The target is a YdhG-like domain-containing protein from Marinifilum.

Target sequence: MDKVEEYIYNCEGEQQEILLQLHNLLLSFPHVVAKFKYKVPFYYRKSWVCYLLANKNGTVELSFTRARELADDFKILDFKDRKMVASVSLSKPCDINNNIVDIIQEALILDDTVPYTKKWFGKDKK

Starting minibinder sequence: MSKEKLEELITLLEMPILDNIEEMAEIVKEYAPGGELGKTLSSLFATMGLESAKQKAIDAILKYLQ

Modelled complex:
Amino acid sequence: MDKVEEYIYNCEGEQQEILLQLHNLLLSFPHVVAKFKYKVPFYYRKSWVCYLLANKNGTVELSFTRARELADDFKILDFKDRKMVASVSLSKPCDINNNIVDIIQEALILDDTVPYTKKWFGKDKK
Amino acid sequence: MSKEKLEELITLLEMPILDNIEEMAEIVKEYAPGGELGKTLSSLFATMGLESAKQKAIDAILKYLQ
């Protein structure tokens, strides 16, 4: 079992269900891959797109690493005190709706049209 | 250091699961910001508590990028 699968299956109940549904949704998009990085499941296409975080309070955060570059104003996307990352907080599986799909699609469009430099640290090589 | 790498470092500083000061110091080293910014970031994680170091590091990077 890979480390992303271990992360998901080490959670329980509705939190595990949210994680599994988001994982399967993200992987349903062409060329998206999951990698376990920085203690969480990260999702990449050309570069990093988002990560999943299981909070101890039972919620799941879907966090977008390039959120400040997204063109649209997504009401459910919350920066809090952060400059780069914004998250959607999900408490139950039915919170995964078309708004979630829309944000993922916009983040993937961003990844396709505004590429990160090839001079990223060699994290994929380690 | 490129703008994109420094923004990536801000992203990592903003991850709450990265809650160990030695771990964050190693990430900062891997990004290897040079010059005065690099010295500032290394000093923050050597002398301060994690939450304060993270916030001051973000502020320092943003000021550098202005």

All structures and binding outcomes here are computed predictions, and none has been measured in an experiment.

Q: What does M15D, in a loop of the binder, do to the starting design?

A: Predicted affinity is far lower. M15 rests against the target's aromatic Y38, F42 and Y51, whereas the aspartate mutant cannot be placed reliably on the target. A short, charged side chain probably suits these rings much less than a flexible, nonpolar one. The starting sequence remains the working design.

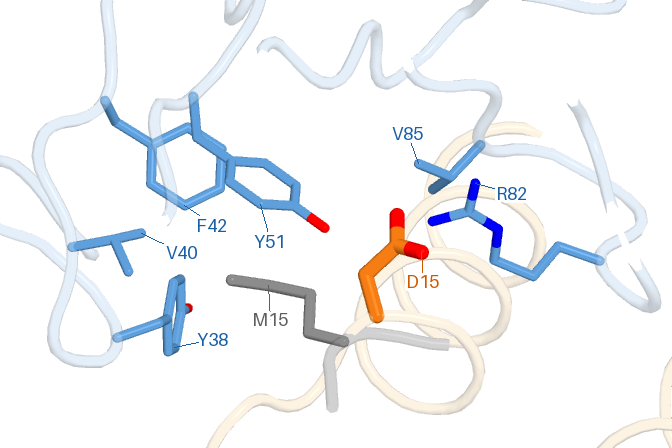
M15D overlaid on the earlier pose near target Y38, F42 and Y51, with the old side chain gray, the new one orange and target residues blue. The close-ups each come from a single predicted structure, whose polar contacts are dashed; the text counts only contacts that most of the models share.

Q: How does T11E, in the binder's first helix, fare?

A: It is predicted to be severely damaging. T11 sits against target W48, T65 and V85, and with glutamate no dependable binding arrangement emerges. The site may lack room for a longer side chain, and burying a charge is generally costly.

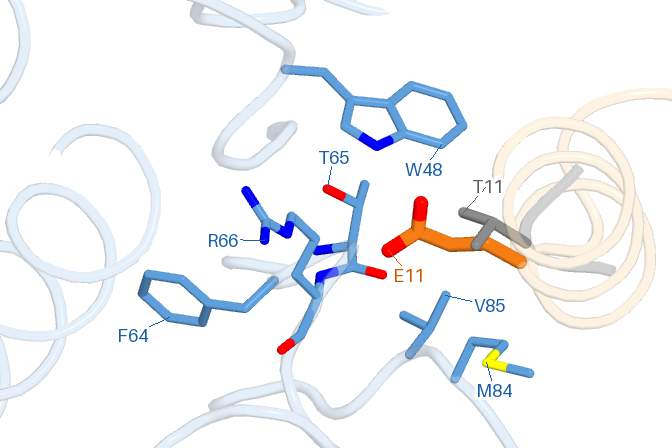
T11E on the earlier pose, beside target W48, T65 and V85.

Q: What about E4I, near the beginning of that helix?

A: This change is predicted to be tolerated, but offers no advantage and is not kept. Both side chains touch target Y116, suggesting that this contact needs no charge. Elsewhere, binder I17 reaches target V40 and binder Y31 hydrogen-bonds to target Y38, without evident benefit.

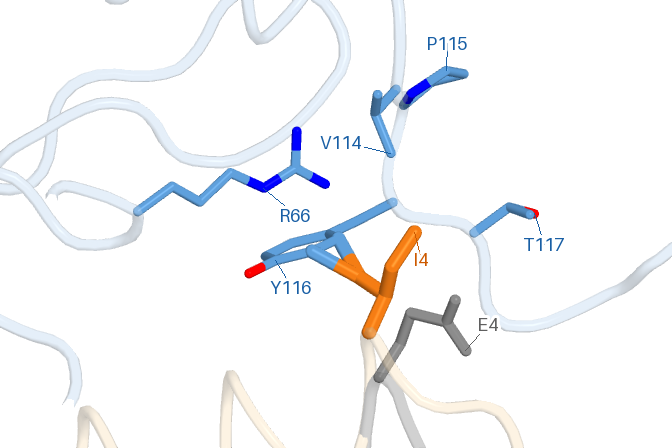
E4I with target P115, Y116 and T117.

Q: What happens with E14T, at the other end of the helix?

A: The mutant is a poorer predicted binder. E14 lies against target R82 and K83 and hydrogen-bonds to the backbone of K83, M84 and V85. With threonine, the binder's placement becomes uncertain. A carboxylate can accept several hydrogen bonds from backbone amides, an arrangement the shorter, neutral threonine probably cannot reproduce.

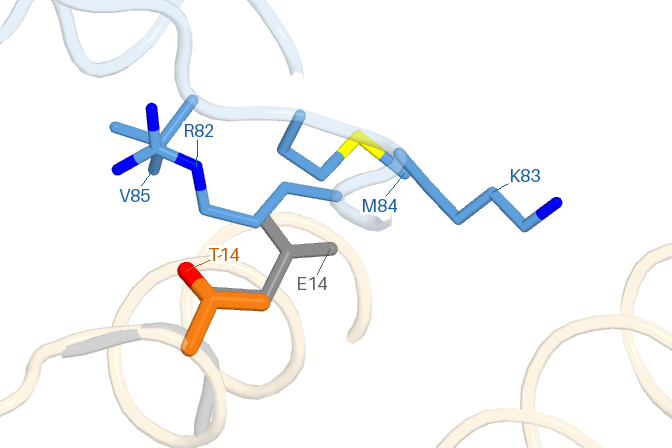
E14T on the earlier pose, next to target R82, K83, M84 and V85.

Q: How does the binder respond to K3R in its first helix?

A: Predicted affinity is much higher, and this mutant becomes the working design. K3 has no consistent partner, while R3 lies near target R68, another positive charge. The binder shifts, its L18 gaining contact with target K39 and its E14 no longer packing against target K83. These contacts do not readily explain so large a gain.

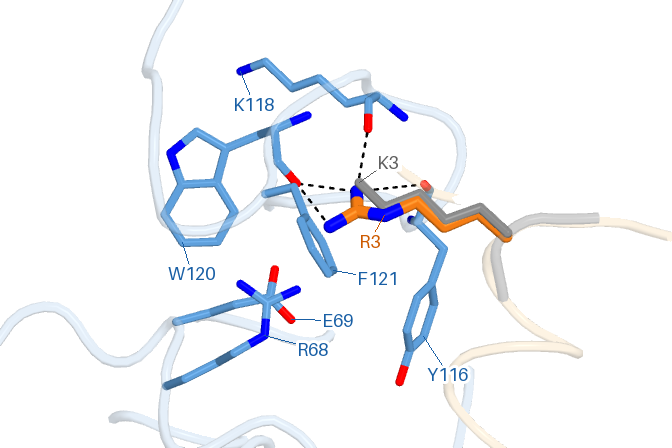
K3R near target R68, E69 and Y116, with the old binder overlaid on the new pose.

Q: With R3 in place, what does I10F in the same helix do?

A: It is predicted to be damaging. I10 touches only target M84, while phenylalanine also reaches K83, W120 and F121. However, the binder moves, and among other rearrangements its E7 leaves target M84 and its T11 leaves target V85. The bulky ring may win its contacts at the expense of its neighbors' fit.

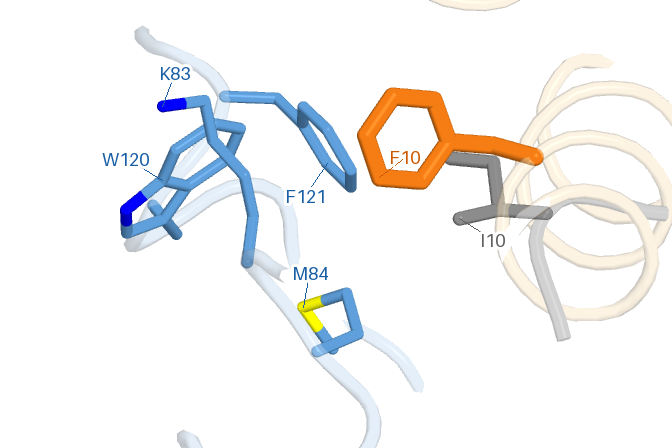
I10F among target K83, M84, W120 and F121.

Q: What is the effect of E14L on the working design?

A: Predicted affinity is far lower. The glutamate contacts target R82 and M84 and bonds to the backbone from K83 to V85, while the leucine mutant has no trustworthy placement. Leucine's side chain cannot form hydrogen bonds, so it probably leaves that stretch of backbone without a polar partner.

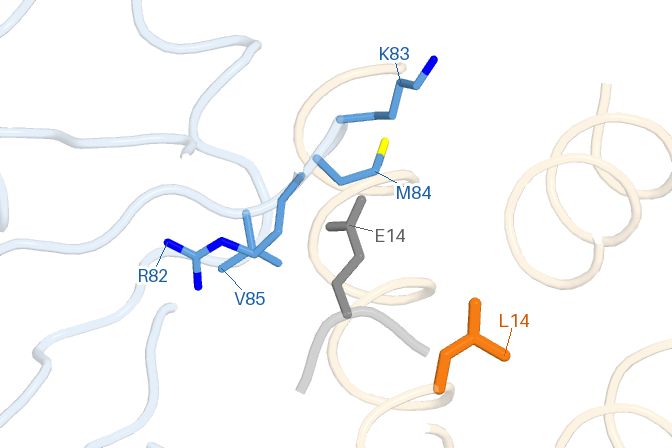
E14L overlaid on the earlier pose at target residues R82 to V85.

Q: How does E7F, also in the first helix, compare?

A: It gives a better predicted binder and joins K3R in the working design. E7 touches target M84 and Y116 but sits near the negatively charged E69. F7 keeps both contacts and adds target W120, which binder L62 now also reaches, although binder M15 loses target Y38. Relief of charge repulsion and added aromatic packing may both contribute.

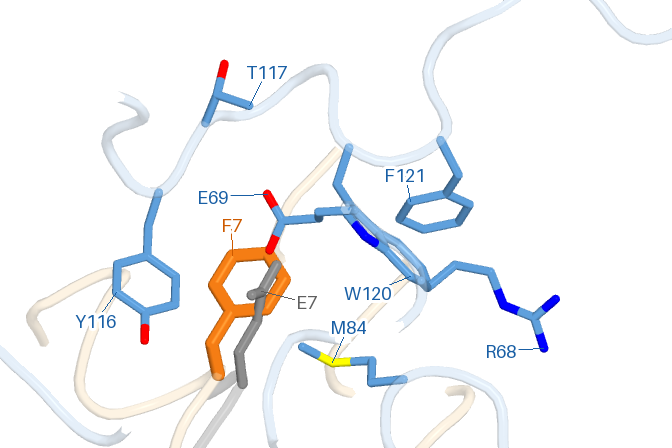
E7F with target E69, M84, Y116 and W120.

Q: What if that ring gains a hydroxyl, through F7Y?

A: Predicted affinity is about the same, so F7 stays. Tyrosine still meets target M84 and Y116, and exchanges the W120 contact for a hydrogen bond to the backbone of T117. Either aromatic ring appears to serve here.

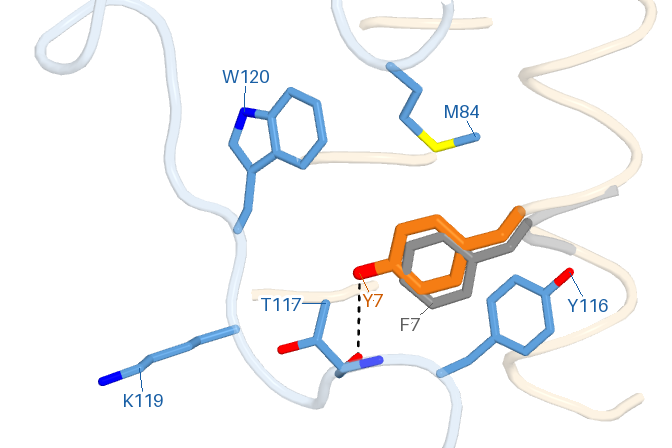
F7Y beside target M84, Y116, T117 and W120.

Q: How does E14L fare now that the binder carries F7?

A: Again it is predicted to be severely damaging. E14 now lies against target R82 and V85, with the same backbone hydrogen bonds, and leucine once more leaves the binding geometry unresolved. The improvement at position 7 apparently cannot make up for losing this polar anchor.

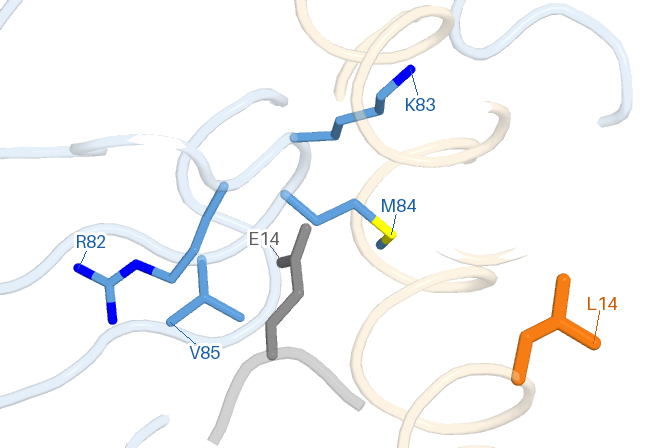
E14L on the pose of the F7 design, with target R82, K83, M84 and V85.

Q: What comes of I17M, in the loop after the binder's first helix?

A: The result is a poorer predicted binder. I17 touches target K39 and L53. Methionine keeps L53 but trades K39 for V40 and Y51, while binder L62 loses target W120. The compact, branched isoleucine may fit this spot better than a longer, more flexible chain.

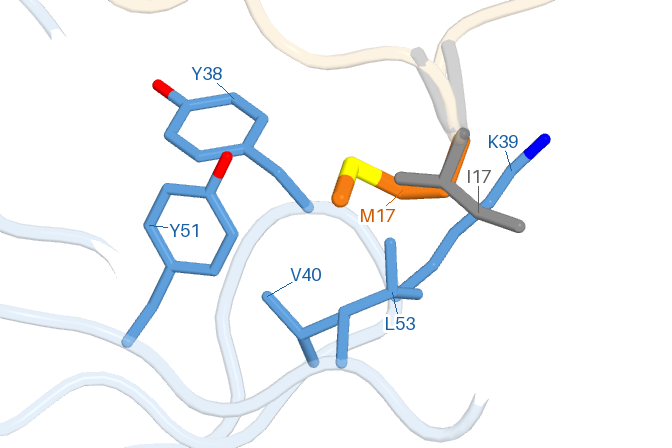
I17M near target K39, V40, Y51 and L53.

Q: And I58V, in the binder's fourth helix?

A: This change is predicted to be advantageous and is carried forward. I58 only grazes target K83, whereas valine settles against it. Binder Q55 gains a hydrogen bond to target D81 and binder T11 reaches target F42, though binder F7 loses target W120 and binder Y31 loses a hydrogen bond to target Y38. The smaller side chain may let this helix sit closer.

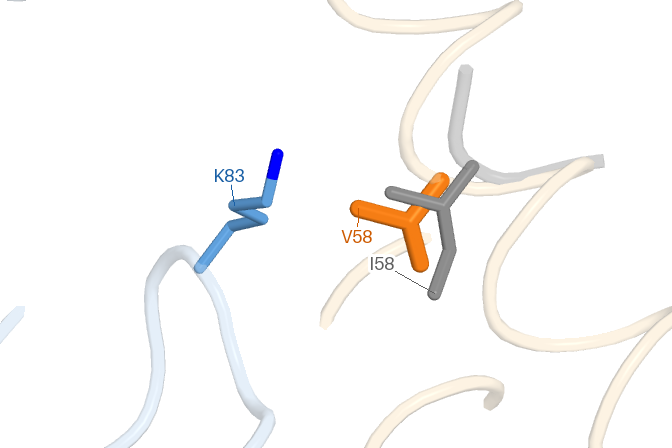
I58V next to target K83.

Q: What happens when R3K restores the binder's original lysine?

A: The reversal is predicted to be tolerated, and the working design retains R3. By now arginine contacts target T117 and K118 and hydrogen-bonds to the T117 backbone. Lysine merely brushes Y116 and T117, and binder T11 loses target V85. Since these losses make little difference, arginine's earlier advantage seems to depend on the rest of the sequence.

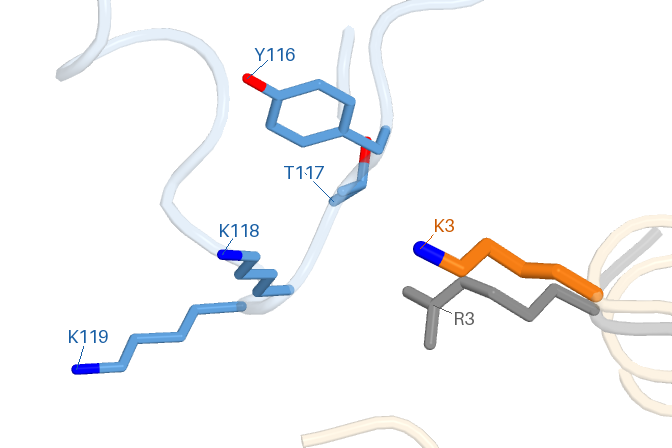
R3K with target Y116, T117 and K118.

Q: How does L12I, an exchange of isomers in the first helix, turn out?

A: Predicted affinity is lower. Both side chains contact target Y38 and W48, and the mutant even adds contacts from binder M15 to target Y38 and from binder P16 to target L53. The contacts do not account for the drop, though isoleucine's branching near the backbone may suit the helix less well.

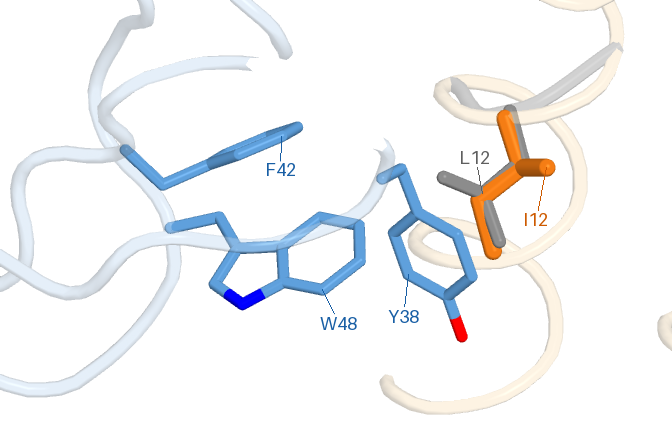
L12I beside target Y38, F42 and W48.

Q: What does L18P do in the binder's loop?

A: It makes a far poorer predicted binder. L18 lies against target Y38 and K39, while proline holds no lasting contact and the binder changes position. Lost nonpolar packing is a likely cause, and proline's constrained backbone may also reshape the loop.

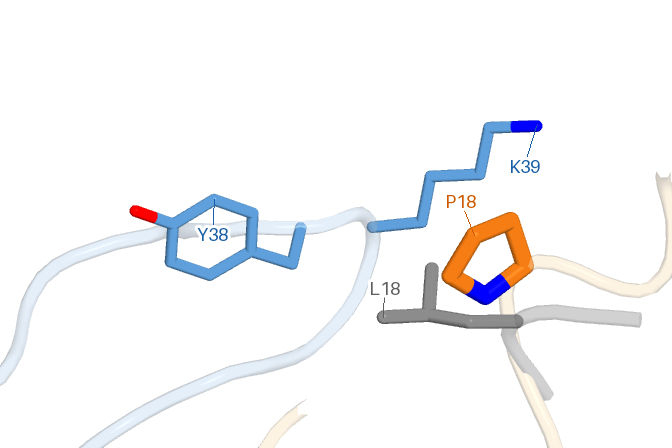
L18P with target Y38 and K39.

Q: What about I17Y, one position earlier?

A: Predicted affinity is much lower. Tyrosine keeps isoleucine's contact with target L53, gives up K39, and meets V40 and Y38, hydrogen-bonding to the latter's backbone. Meanwhile, binder L18 loses both target Y38 and K39. The large ring probably displaces its neighbor, and as with methionine, a longer reach seems unhelpful here.

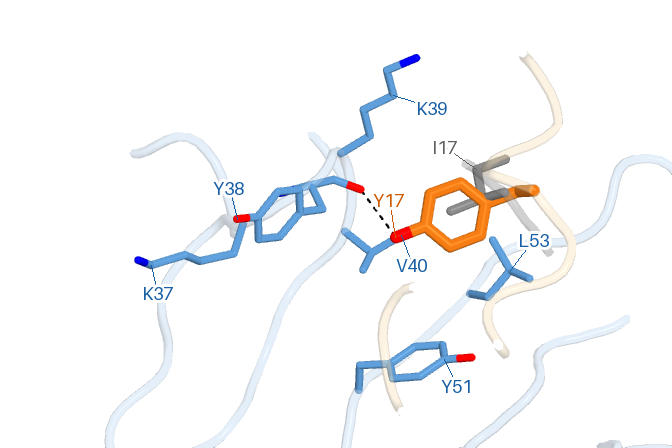
I17Y among target Y38, K39, V40 and L53.

Q: How does T11S, in the first helix, affect the working design?

A: It is predicted to be damaging. T11 contacts target F42, W48, T65 and V85, while serine retains only W48 and T65. Threonine's methyl group probably supplies the missing packing. Together with T11E, this suggests a site closely matched to threonine's size.

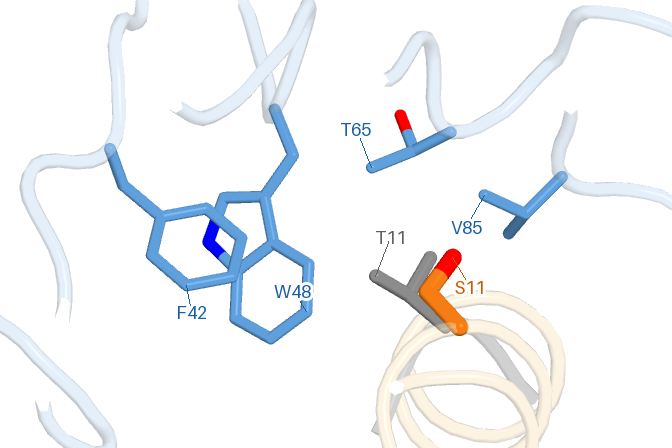
T11S with target F42, W48, T65 and V85.

The best predicted binder in the series is K3R/E7F/I58V, with a confidently modelled interface and far higher predicted affinity than the starting design.

Its sequence: MSREKLFELITLLEMPILDNIEEMAEIVKEYAPGGELGKTLSSLFATMGLESAKQKAVDAILKYLQ

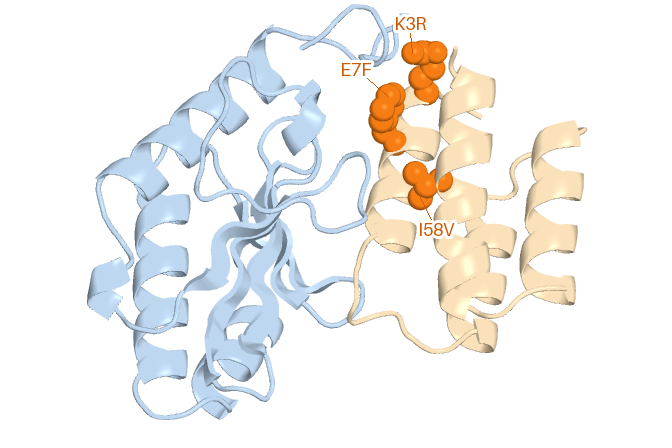
The whole final complex, with the target pale blue, the binder pale orange and the side chains of K3R/E7F/I58V as orange spheres.

Against this target, the predictions favor an interface carried by the binder's first helix and the loop after it. They favor glutamate at 14 to bond with the target backbone from K83 to V85, and threonine at 11 to fit among target F42, W48, T65 and V85. At 7, an aromatic ring against target M84 and Y116 does better than a negative charge near E69. Binder L12, M15, I17 and L18 provide nonpolar cover for the target surface around Y38, F42, W48, Y51 and L53, and each outperforms the replacements tried. In the fourth helix, valine at 58 is preferred to isoleucine beside target K83. Once F7 and V58 are present, position 3 accepts arginine or lysine.

The predictions disfavor acidic residues at binder positions 11 and 15, serine at 11, isoleucine at 12, threonine or leucine at 14, and proline at 18. They also disfavor the longer or bulkier side chains tried at 10 and 17, even though these touch more of the target.